The target is immunity protein 7 of a polymorphic toxin system from Actinomycetes.

Target sequence: MGMYASIRGWLEIDFAQRADAERIIEQNRHELYSGGWAFPSRPFNWSLYLFYGGDIRRGELPWLREQVEQLAGMPPVDEDDDWPSGLFVVTAEDQDGARMWQVRQATVTELPAPGLSWLDE

Starting nanobody, numbered sequentially along its chain: QVQLQESGGGLVQPGGSLRLSCAASGFNFEFYAMSWVRQAPEKGLEWVSTIAGNGAGSYYKDSVKGRFTVSRDNAKNTLYLQMNSLKPEDAAQYYCARSLFLIDGEIDEEELLRGQGTQVTVSS

Backbone model:
């Protein structure tokens, strides 16, 4: 529990989903680590990006992953499968290589992220 | 504390129908996509269907499309699976699960939040 993980990621969502995303983030508020969530100050065109960036205690990864799972489950805007989608790169010293959480169709998939271990150098 | 309890399984003839239910408590049900997974004897968990938090989007394993329908009632914190035209290969223990998390393309059985399951048996 003394180890840290670094998270660098985003979700692409619809503007109609912003309020639900904000409710999810607020209901899971962490005094320090919720500060890693950010929307662009002046979003544009047709997609809203929700970013996460930060170094958090390794033991708080479940806290962050549960939020990503909730965000992933926000309903698509229409039947054309506009589900939230995104990618979160996760690195840590005690982890064998970089990993990513891929978000598609309400599913979070953890996969290897080859070639990205330099992010912790 | 998260609790999920499946019910509605039973014995049915090929071509028959069953409706499974899953009662949920201990979390904000509407904030999570919910999934049905199943397990046949001596096999791993197999994903069946997923439904978005408000019920407005769903998708299915190819082999059950057109036969199974997932739905939810957020006022009752309940997930449903209507199974029609049942086949012997559908026989399994059925579980509801909060969200779907995969590791390297596989369901993570250790971290999957699911109930105790309900048995579906299809025999002539």
């Amino acid at each position: 529990m003394g180890m840290y993980a670094s998270i660098r990621g985003w979700l692409e969502i619809d503007f109609a989903q912003r309020a639900d995303a904000e409710r999810i983030i607020e209901q899971n508020r962490h005094e320090l680590y919720s500060g890693g969530w950010a929307f662009p100050s002046r979003p544009f065109n047709w997609s809203l990006y929700l970013f996460y960036g930060g170094d958090i205690r390794r033991g708080e990864l479940p806290w962050l992953r549960e939020q990503v799972e909730q965000l992933a489950g926000m309903p698509p805007v229409d039947e054309d499968d506009d589900w939230p989608s995104g990618l979160f790169v996760v690195t840590a010293e005690d982890q064998d290589g970089a990993r990513m959480w891929q978000v598609r169709q309400a599913t979070v998939t953890e996969l290897p992220a080859p070639g990205l271990s330099w992010l912790d150098e | 504390q998260v609790q999920l309890q499946e019910s509605g399984g039973g014995l049915v003839q090929p071509g028959g129908s069953l409706r499974l239910s899953c009662a949920a408590s201990g979390f904000n049900f509407e904030f999570y996509a919910m999934s049905w997974v199943r397990q046949a004897p001596e096999k791993g968990l197999e994903w069946v269907s997923t439904i978005a938090g408000n019920g407005a989007g769903s998708y299915y394993k190819d082999s059950v499309k057109g036969r199974f329908t997932v739905s939810r009632d957020n006022a009752k914190n309940t997930l449903y699976l209507q199974m029609n035209s049942l086949k012997p290969e559908d026989a399994a223990q059925y579980y509801c699960a909060r969200s779907l998390f995969l590791i390297d393309g596989e369901i993570d059985e250790e971290e999957l939040l699911r109930g105790q399951g309900t048995q579906v048996t299809v025999s002539s």

All structures and binding effects described here are computed predictions, not measurements.

Q: The first step is G105L, in the binder's CDR3. The glycine only grazes target T109 and L111. How does a leucine compare?

A: Predicted affinity falls sharply, and the starting design remains the running best. The variant cannot be placed reliably on the target, so its contacts are unknown. The loop may need a backbone shape that glycine adopts more easily than leucine.

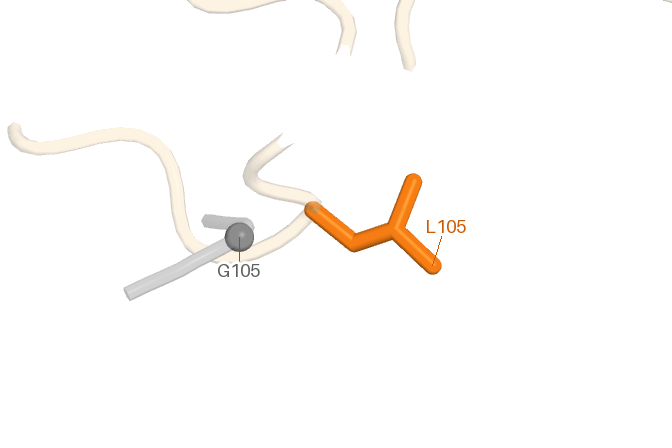
G105L is laid onto the earlier design's pose, with the old side chain gray and the new one orange; target residues, blue in close-ups, are too distant to be drawn here. Each close-up shows one of several predicted models, with close polar atoms joined by dashes; the text follows the consensus of the predictions, so the two can differ.

Q: Binder I103, also in CDR3, makes only light contact with target R99 and E110. What does I103T do?

A: The modelled interface improves, and I103T joins the running best. Threonine touches the same residues just as lightly, while binder E30 loses its salt bridge to target R23. These contacts do not explain the gain, though a small polar residue may suit the charged surroundings better than isoleucine.

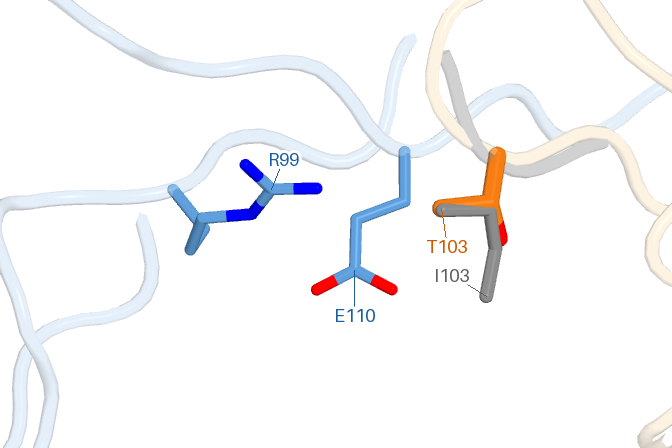
I103T is shown with target R99 and E110.

Q: In CDR1, binder F31 rests against the target's helical residues R23, I24, Q27 and Q70. What follows from F31H?

A: The variant is predicted to bind worse, so F31 stays. Histidine lies against target I24 and Q70 and forms hydrogen bonds to Q27 and Q70, but no longer packs against R23. The new polar contacts apparently do not make up for phenylalanine's broader nonpolar surface.

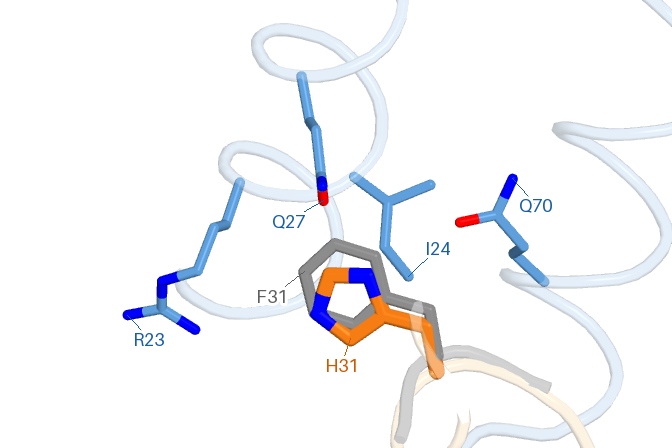
F31H appears among target R23, I24, Q27 and Q70.

Q: Binder S99, in CDR3, sits against E69 on a target helix. How does S99L fare?

A: Predicted affinity drops steeply, and the serine is retained. No dependable bound arrangement emerges for this variant. One possible reason is that the space beside the helix accommodates a small polar side chain but not a bulky, nonpolar one.

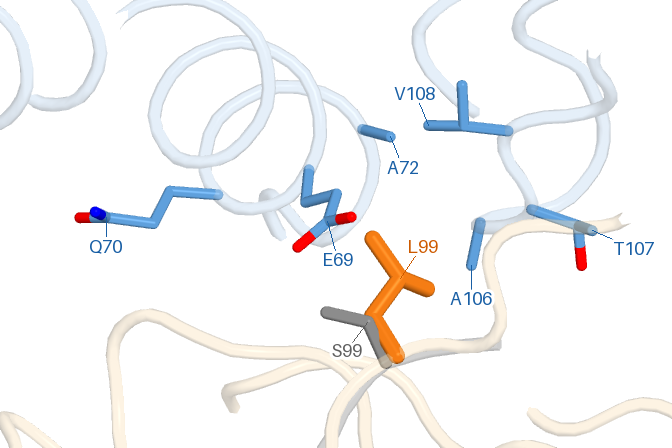
S99L is drawn with target E69, Q70, A72, A106, T107 and V108.

Q: Binder R98, in CDR3, forms a salt bridge with E66 on a target helix. What is the effect of R98K?

A: The modelled interface deteriorates, and the running best keeps R98. Lysine still pairs with target E66, binder Y32 gains a hydrogen bond to that glutamate, and binder E30 regains its salt bridge to target R23. The contacts therefore do not account for the loss, though arginine's broad, flat charged group may fit better.

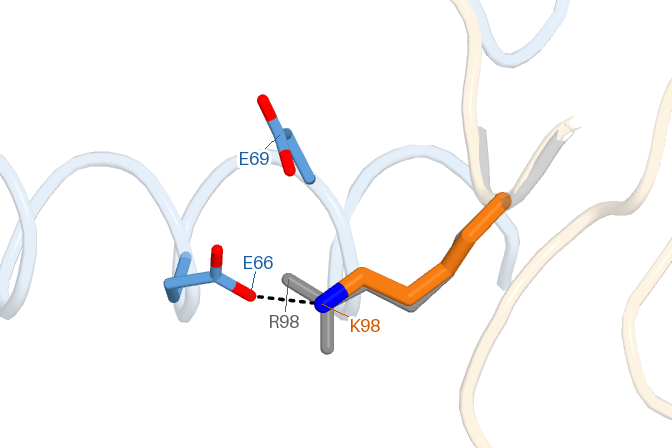
R98K is shown beside target E66 and E69.

Q: In CDR3, binder D104 makes a salt bridge with target R99 and a backbone-to-backbone hydrogen bond with target E110. What happens with D104W?

A: This design is predicted to bind far worse and is set aside. Tryptophan keeps the backbone bond and leans on target P112, but the salt bridge is gone. Nonpolar contact with the proline is probably a poor substitute for pairing with the arginine's positive charge.

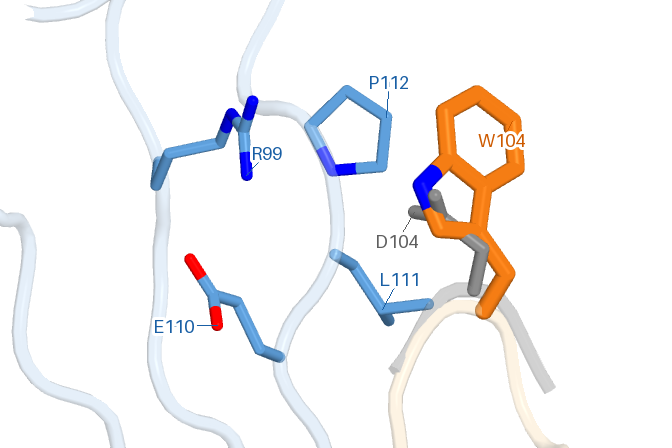
D104W appears with target R99, E110, L111 and P112.

Q: Binder Y32, in CDR1, both lies against target Q70 and forms a hydrogen bond with it. Where does Y32N lead?

A: Predicted affinity falls, so the tyrosine stays. Asparagine still contacts target Q70 but lacks the hydrogen bond, while the salt bridge from binder E30 to target R23 returns. The shorter side chain probably cannot put its polar group where tyrosine does.

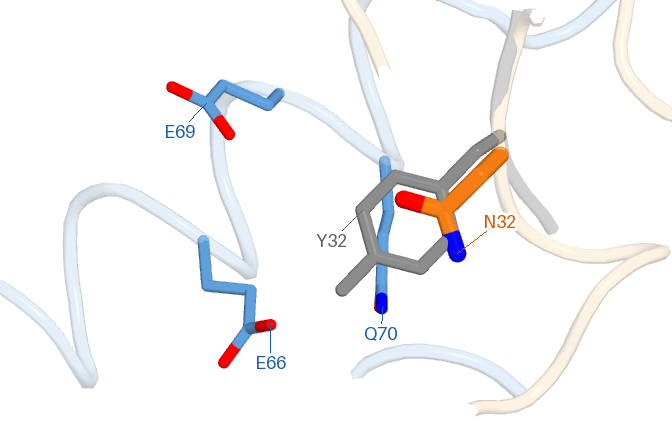
Y32N is drawn near target E66, E69 and Q70.

Q: Binder L100, in CDR3, lies along a target strand, packing against T107 and bonding backbone to backbone with V108. How does L100Y turn out?

A: The modelled interface deteriorates badly, and L100 is retained. The variant's placement is too uncertain for its contacts to be read. A large, rigid ring may fit poorly here and disturb the backbone pairing with the strand.

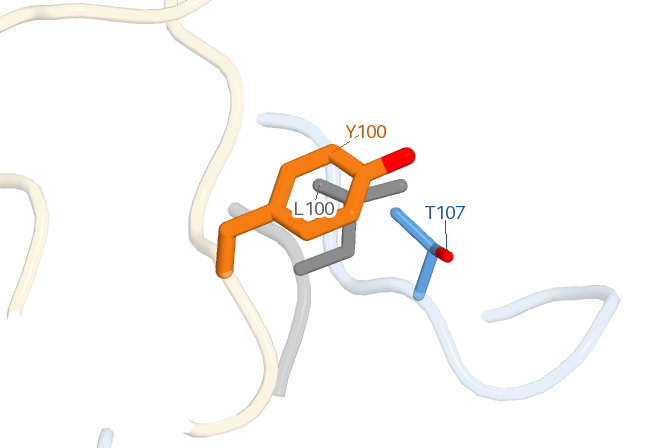
L100Y is shown next to target T107.

Q: In CDR2, the backbone of binder G53 forms a hydrogen bond with the backbone of target G73. What comes of G53S?

A: Predicted affinity rises, and the running best now carries I103T+G53S. Serine preserves the existing bond and adds a hydrogen bond from its side chain to the backbone of target G73. Its small hydroxyl group likely helps by reaching an available partner without displacing the loop.

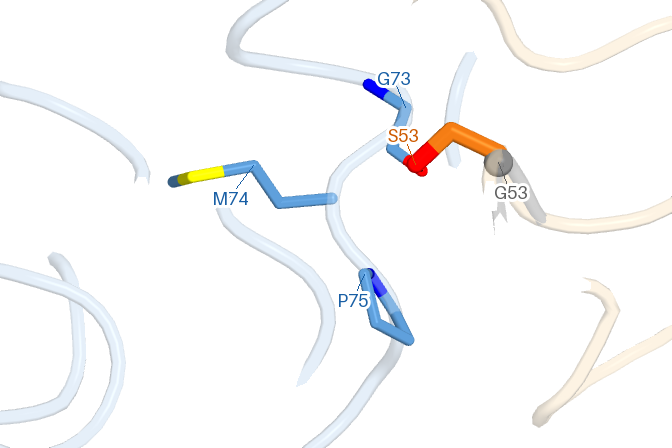
G53S appears with target G73, M74 and P75.

Q: Binder A56, in CDR2, just brushes P75 and P76 in a target loop. What does the change A56K bring?

A: Predicted binding is about the same, and the change is not adopted. Lysine has equally slight contact with the prolines. It probably points toward solvent, where its length and charge matter little.

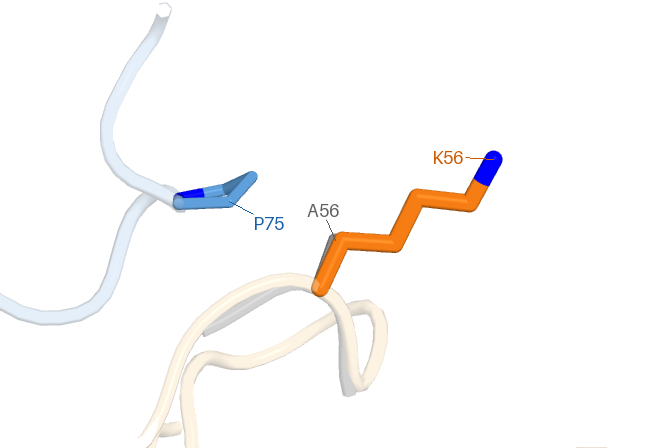
A56K is drawn beside target P75.

Q: Binder E111, in CDR3, forms a salt bridge with R65 on a target helix. How does E111S compare with the running best?

A: Predicted affinity holds roughly level, and E111 stays. Serine scarcely reaches target R65, so the salt bridge is lost at little apparent cost. The charge pair may be exposed enough that water competes well for both partners.

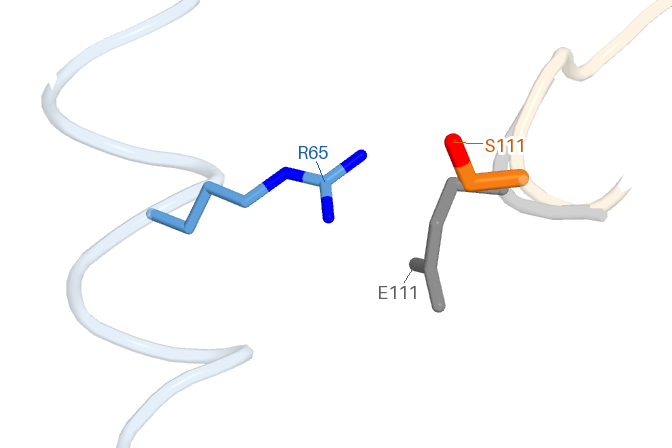
E111S is shown with target R65.

Q: The next step, E111Q, replaces the same binder glutamate that pairs with target R65. What is the result?

A: The modelled interface is about as good as before, leaving the running best unchanged. Glutamine makes a hydrogen bond to target R65 in place of the salt bridge. Together with the serine result, this suggests that a negative charge here contributes little.

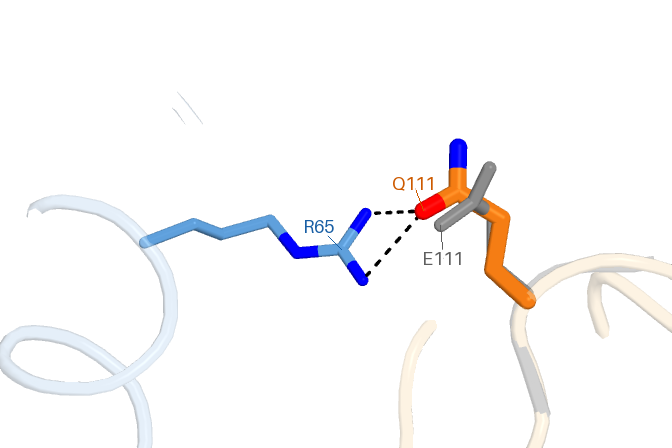
E111Q appears beside target R65.

Q: Binder F101, in CDR3, packs against target R65 on a helix and target V108 and E110 on a strand. What does F101A do?

A: The variant is predicted to bind worse, and F101 is kept. Alanine makes only faint contact with target R65 and V108 and no longer reaches E110. The ring presumably fills space between helix and strand that a methyl group leaves empty.

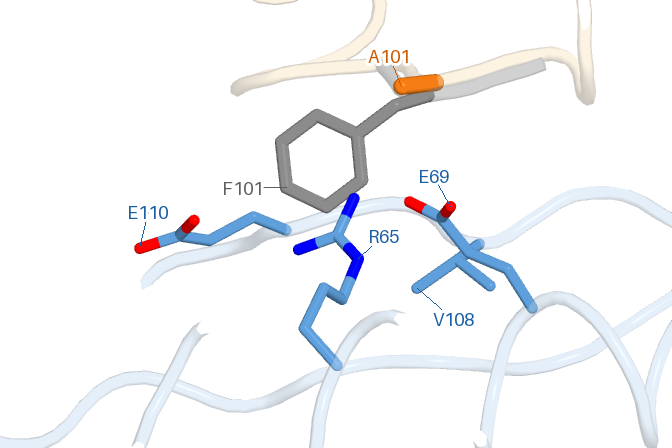
F101A is drawn among target R65, E69, V108 and E110.

Q: In CDR3, binder L102 rests on target T107 and T109, while its backbone forms hydrogen bonds with that of target V108 and E110. How does L102V fare?

A: Predicted affinity falls, so the leucine remains. Valine keeps the same packing partners and backbone bonds, which leaves the loss without a clear explanation. Being shorter and branched closer to the backbone, it may cover the threonines less snugly.

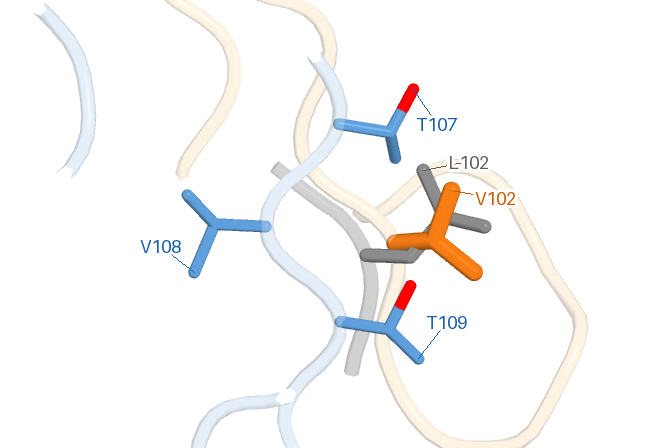
L102V is shown with target T107, V108 and T109.

Q: L102Y puts an aromatic ring in place of that same binder leucine, which lies on target T107 and T109 and pairs with the strand's backbone. What happens?

A: There is a large fall in predicted affinity, and L102 again stays. Tyrosine retains the packing partners and backbone bonds, but binder L100 loses its packing against target T107. The ring may disturb this nearby residue, and the valine and tyrosine results together suggest a site that suits leucine's size and shape.

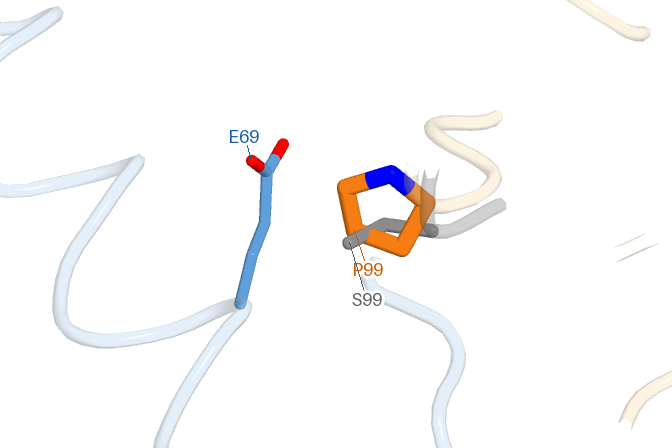
L102Y appears alongside target T107, V108 and T109.

Q: This step returns to binder S99, which sits against target E69. What is the effect of S99P?

A: The modelled interface deteriorates, and the change is dropped. Proline still rests against target E69, so the contacts offer no clear cause. Like leucine, it removes the hydroxyl and adds nonpolar bulk, and its ring may also constrain the CDR3 backbone unfavorably.

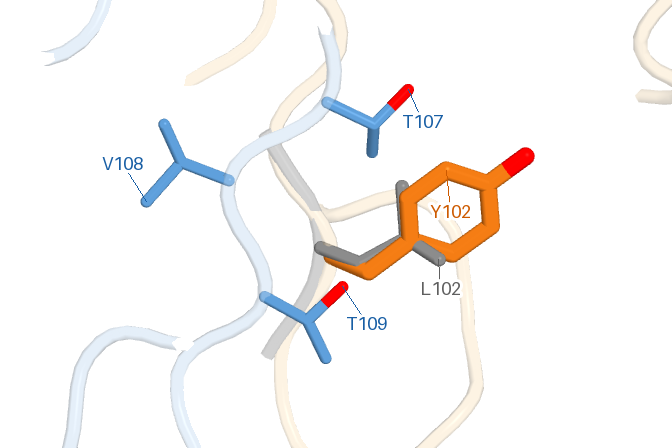
S99P is drawn next to target E69.

Q: Binder Y32 still provides packing and a hydrogen bond to target Q70 in the running best. How does Y32T turn out?

A: It is predicted to bind much worse, and Y32 is retained. Threonine loses the hydrogen bond and only skims target Q70. Asparagine kept the packing and cost less, which suggests that both tyrosine's contact surface and its hydrogen bond matter.

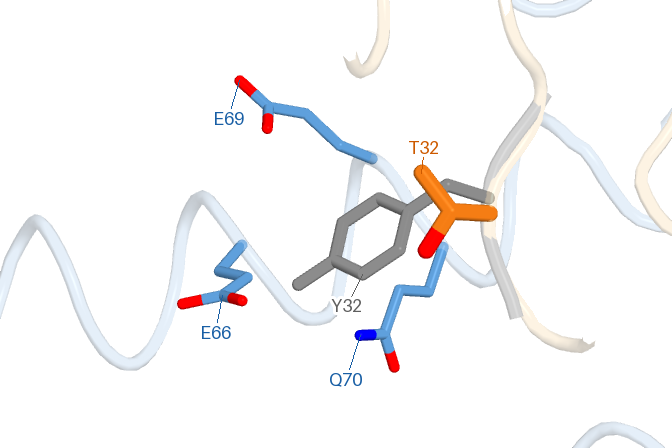
Y32T is shown with target E66, E69 and Q70.

Q: Binder L100 contacts target T107 through its side chain and target V108 through a backbone hydrogen bond. What follows from L100P?

A: Predicted affinity falls a long way, so the leucine stays. Proline has only marginal contact with target T107 and V108, and the backbone bond disappears. With no amide hydrogen and a restricted backbone, proline is probably ill suited to pairing with the strand. Tyrosine may have upset the same pairing through bulk.

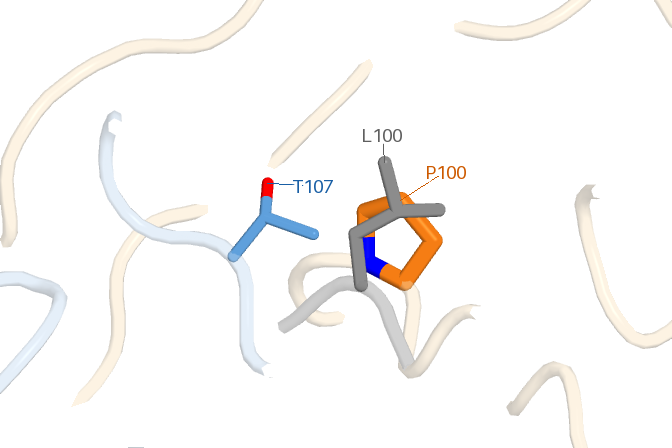
L100P appears beside target T107.

The best design overall carries I103T+G53S. It is predicted to bind far better than the starting nanobody, and its interface is modelled with confidence.

Final sequence: QVQLQESGGGLVQPGGSLRLSCAASGFNFEFYAMSWVRQAPEKGLEWVSTIASNGAGSYYKDSVKGRFTVSRDNAKNTLYLQMNSLKPEDAAQYYCARSLFLTDGEIDEEELLRGQGTQVTVSS

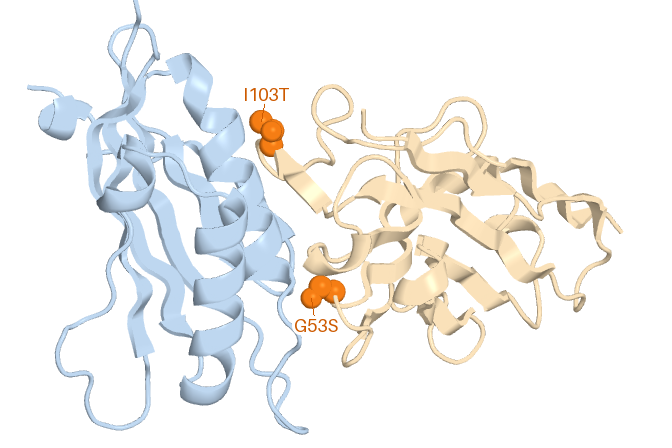
The whole final complex is shown with the target pale blue, the binder pale orange and the side chains that differ from the start as orange spheres.

The predictions favor a binder whose CDR3 runs along the target strand, with binder L100, L102 and D104 supplying backbone hydrogen bonds to target V108 and E110. Leucine is preferred at binder positions 100 and 102, over the target's threonines, and a large nonpolar ring at 101, between helix and strand. Binder position 104 favors an acid facing target R99, and position 98 favors arginine over lysine facing target E66. Among the residues tried elsewhere in CDR3, small ones do best: serine at 99, threonine at 103 and glycine at 105.

Against the target's helices, the predictions favor the binder's aromatic F31 and Y32. In CDR2, they favor a small hydrogen-bonding side chain at 53 that reaches the backbone of target G73. Binder A52, N54 and Y59 also contact the target, around P75, W83, Q105 and T107, but their preferences are untested. Binder positions 56 and 111 tolerate the changes tried, with no clear predicted gain.

The changes to avoid, on these predictions, are added bulk at binder positions 99, 100, 102 or 105, proline at 99 or 100, trading the acid at 104 for a large aromatic, and smaller side chains at 31, 32, 101 or 102.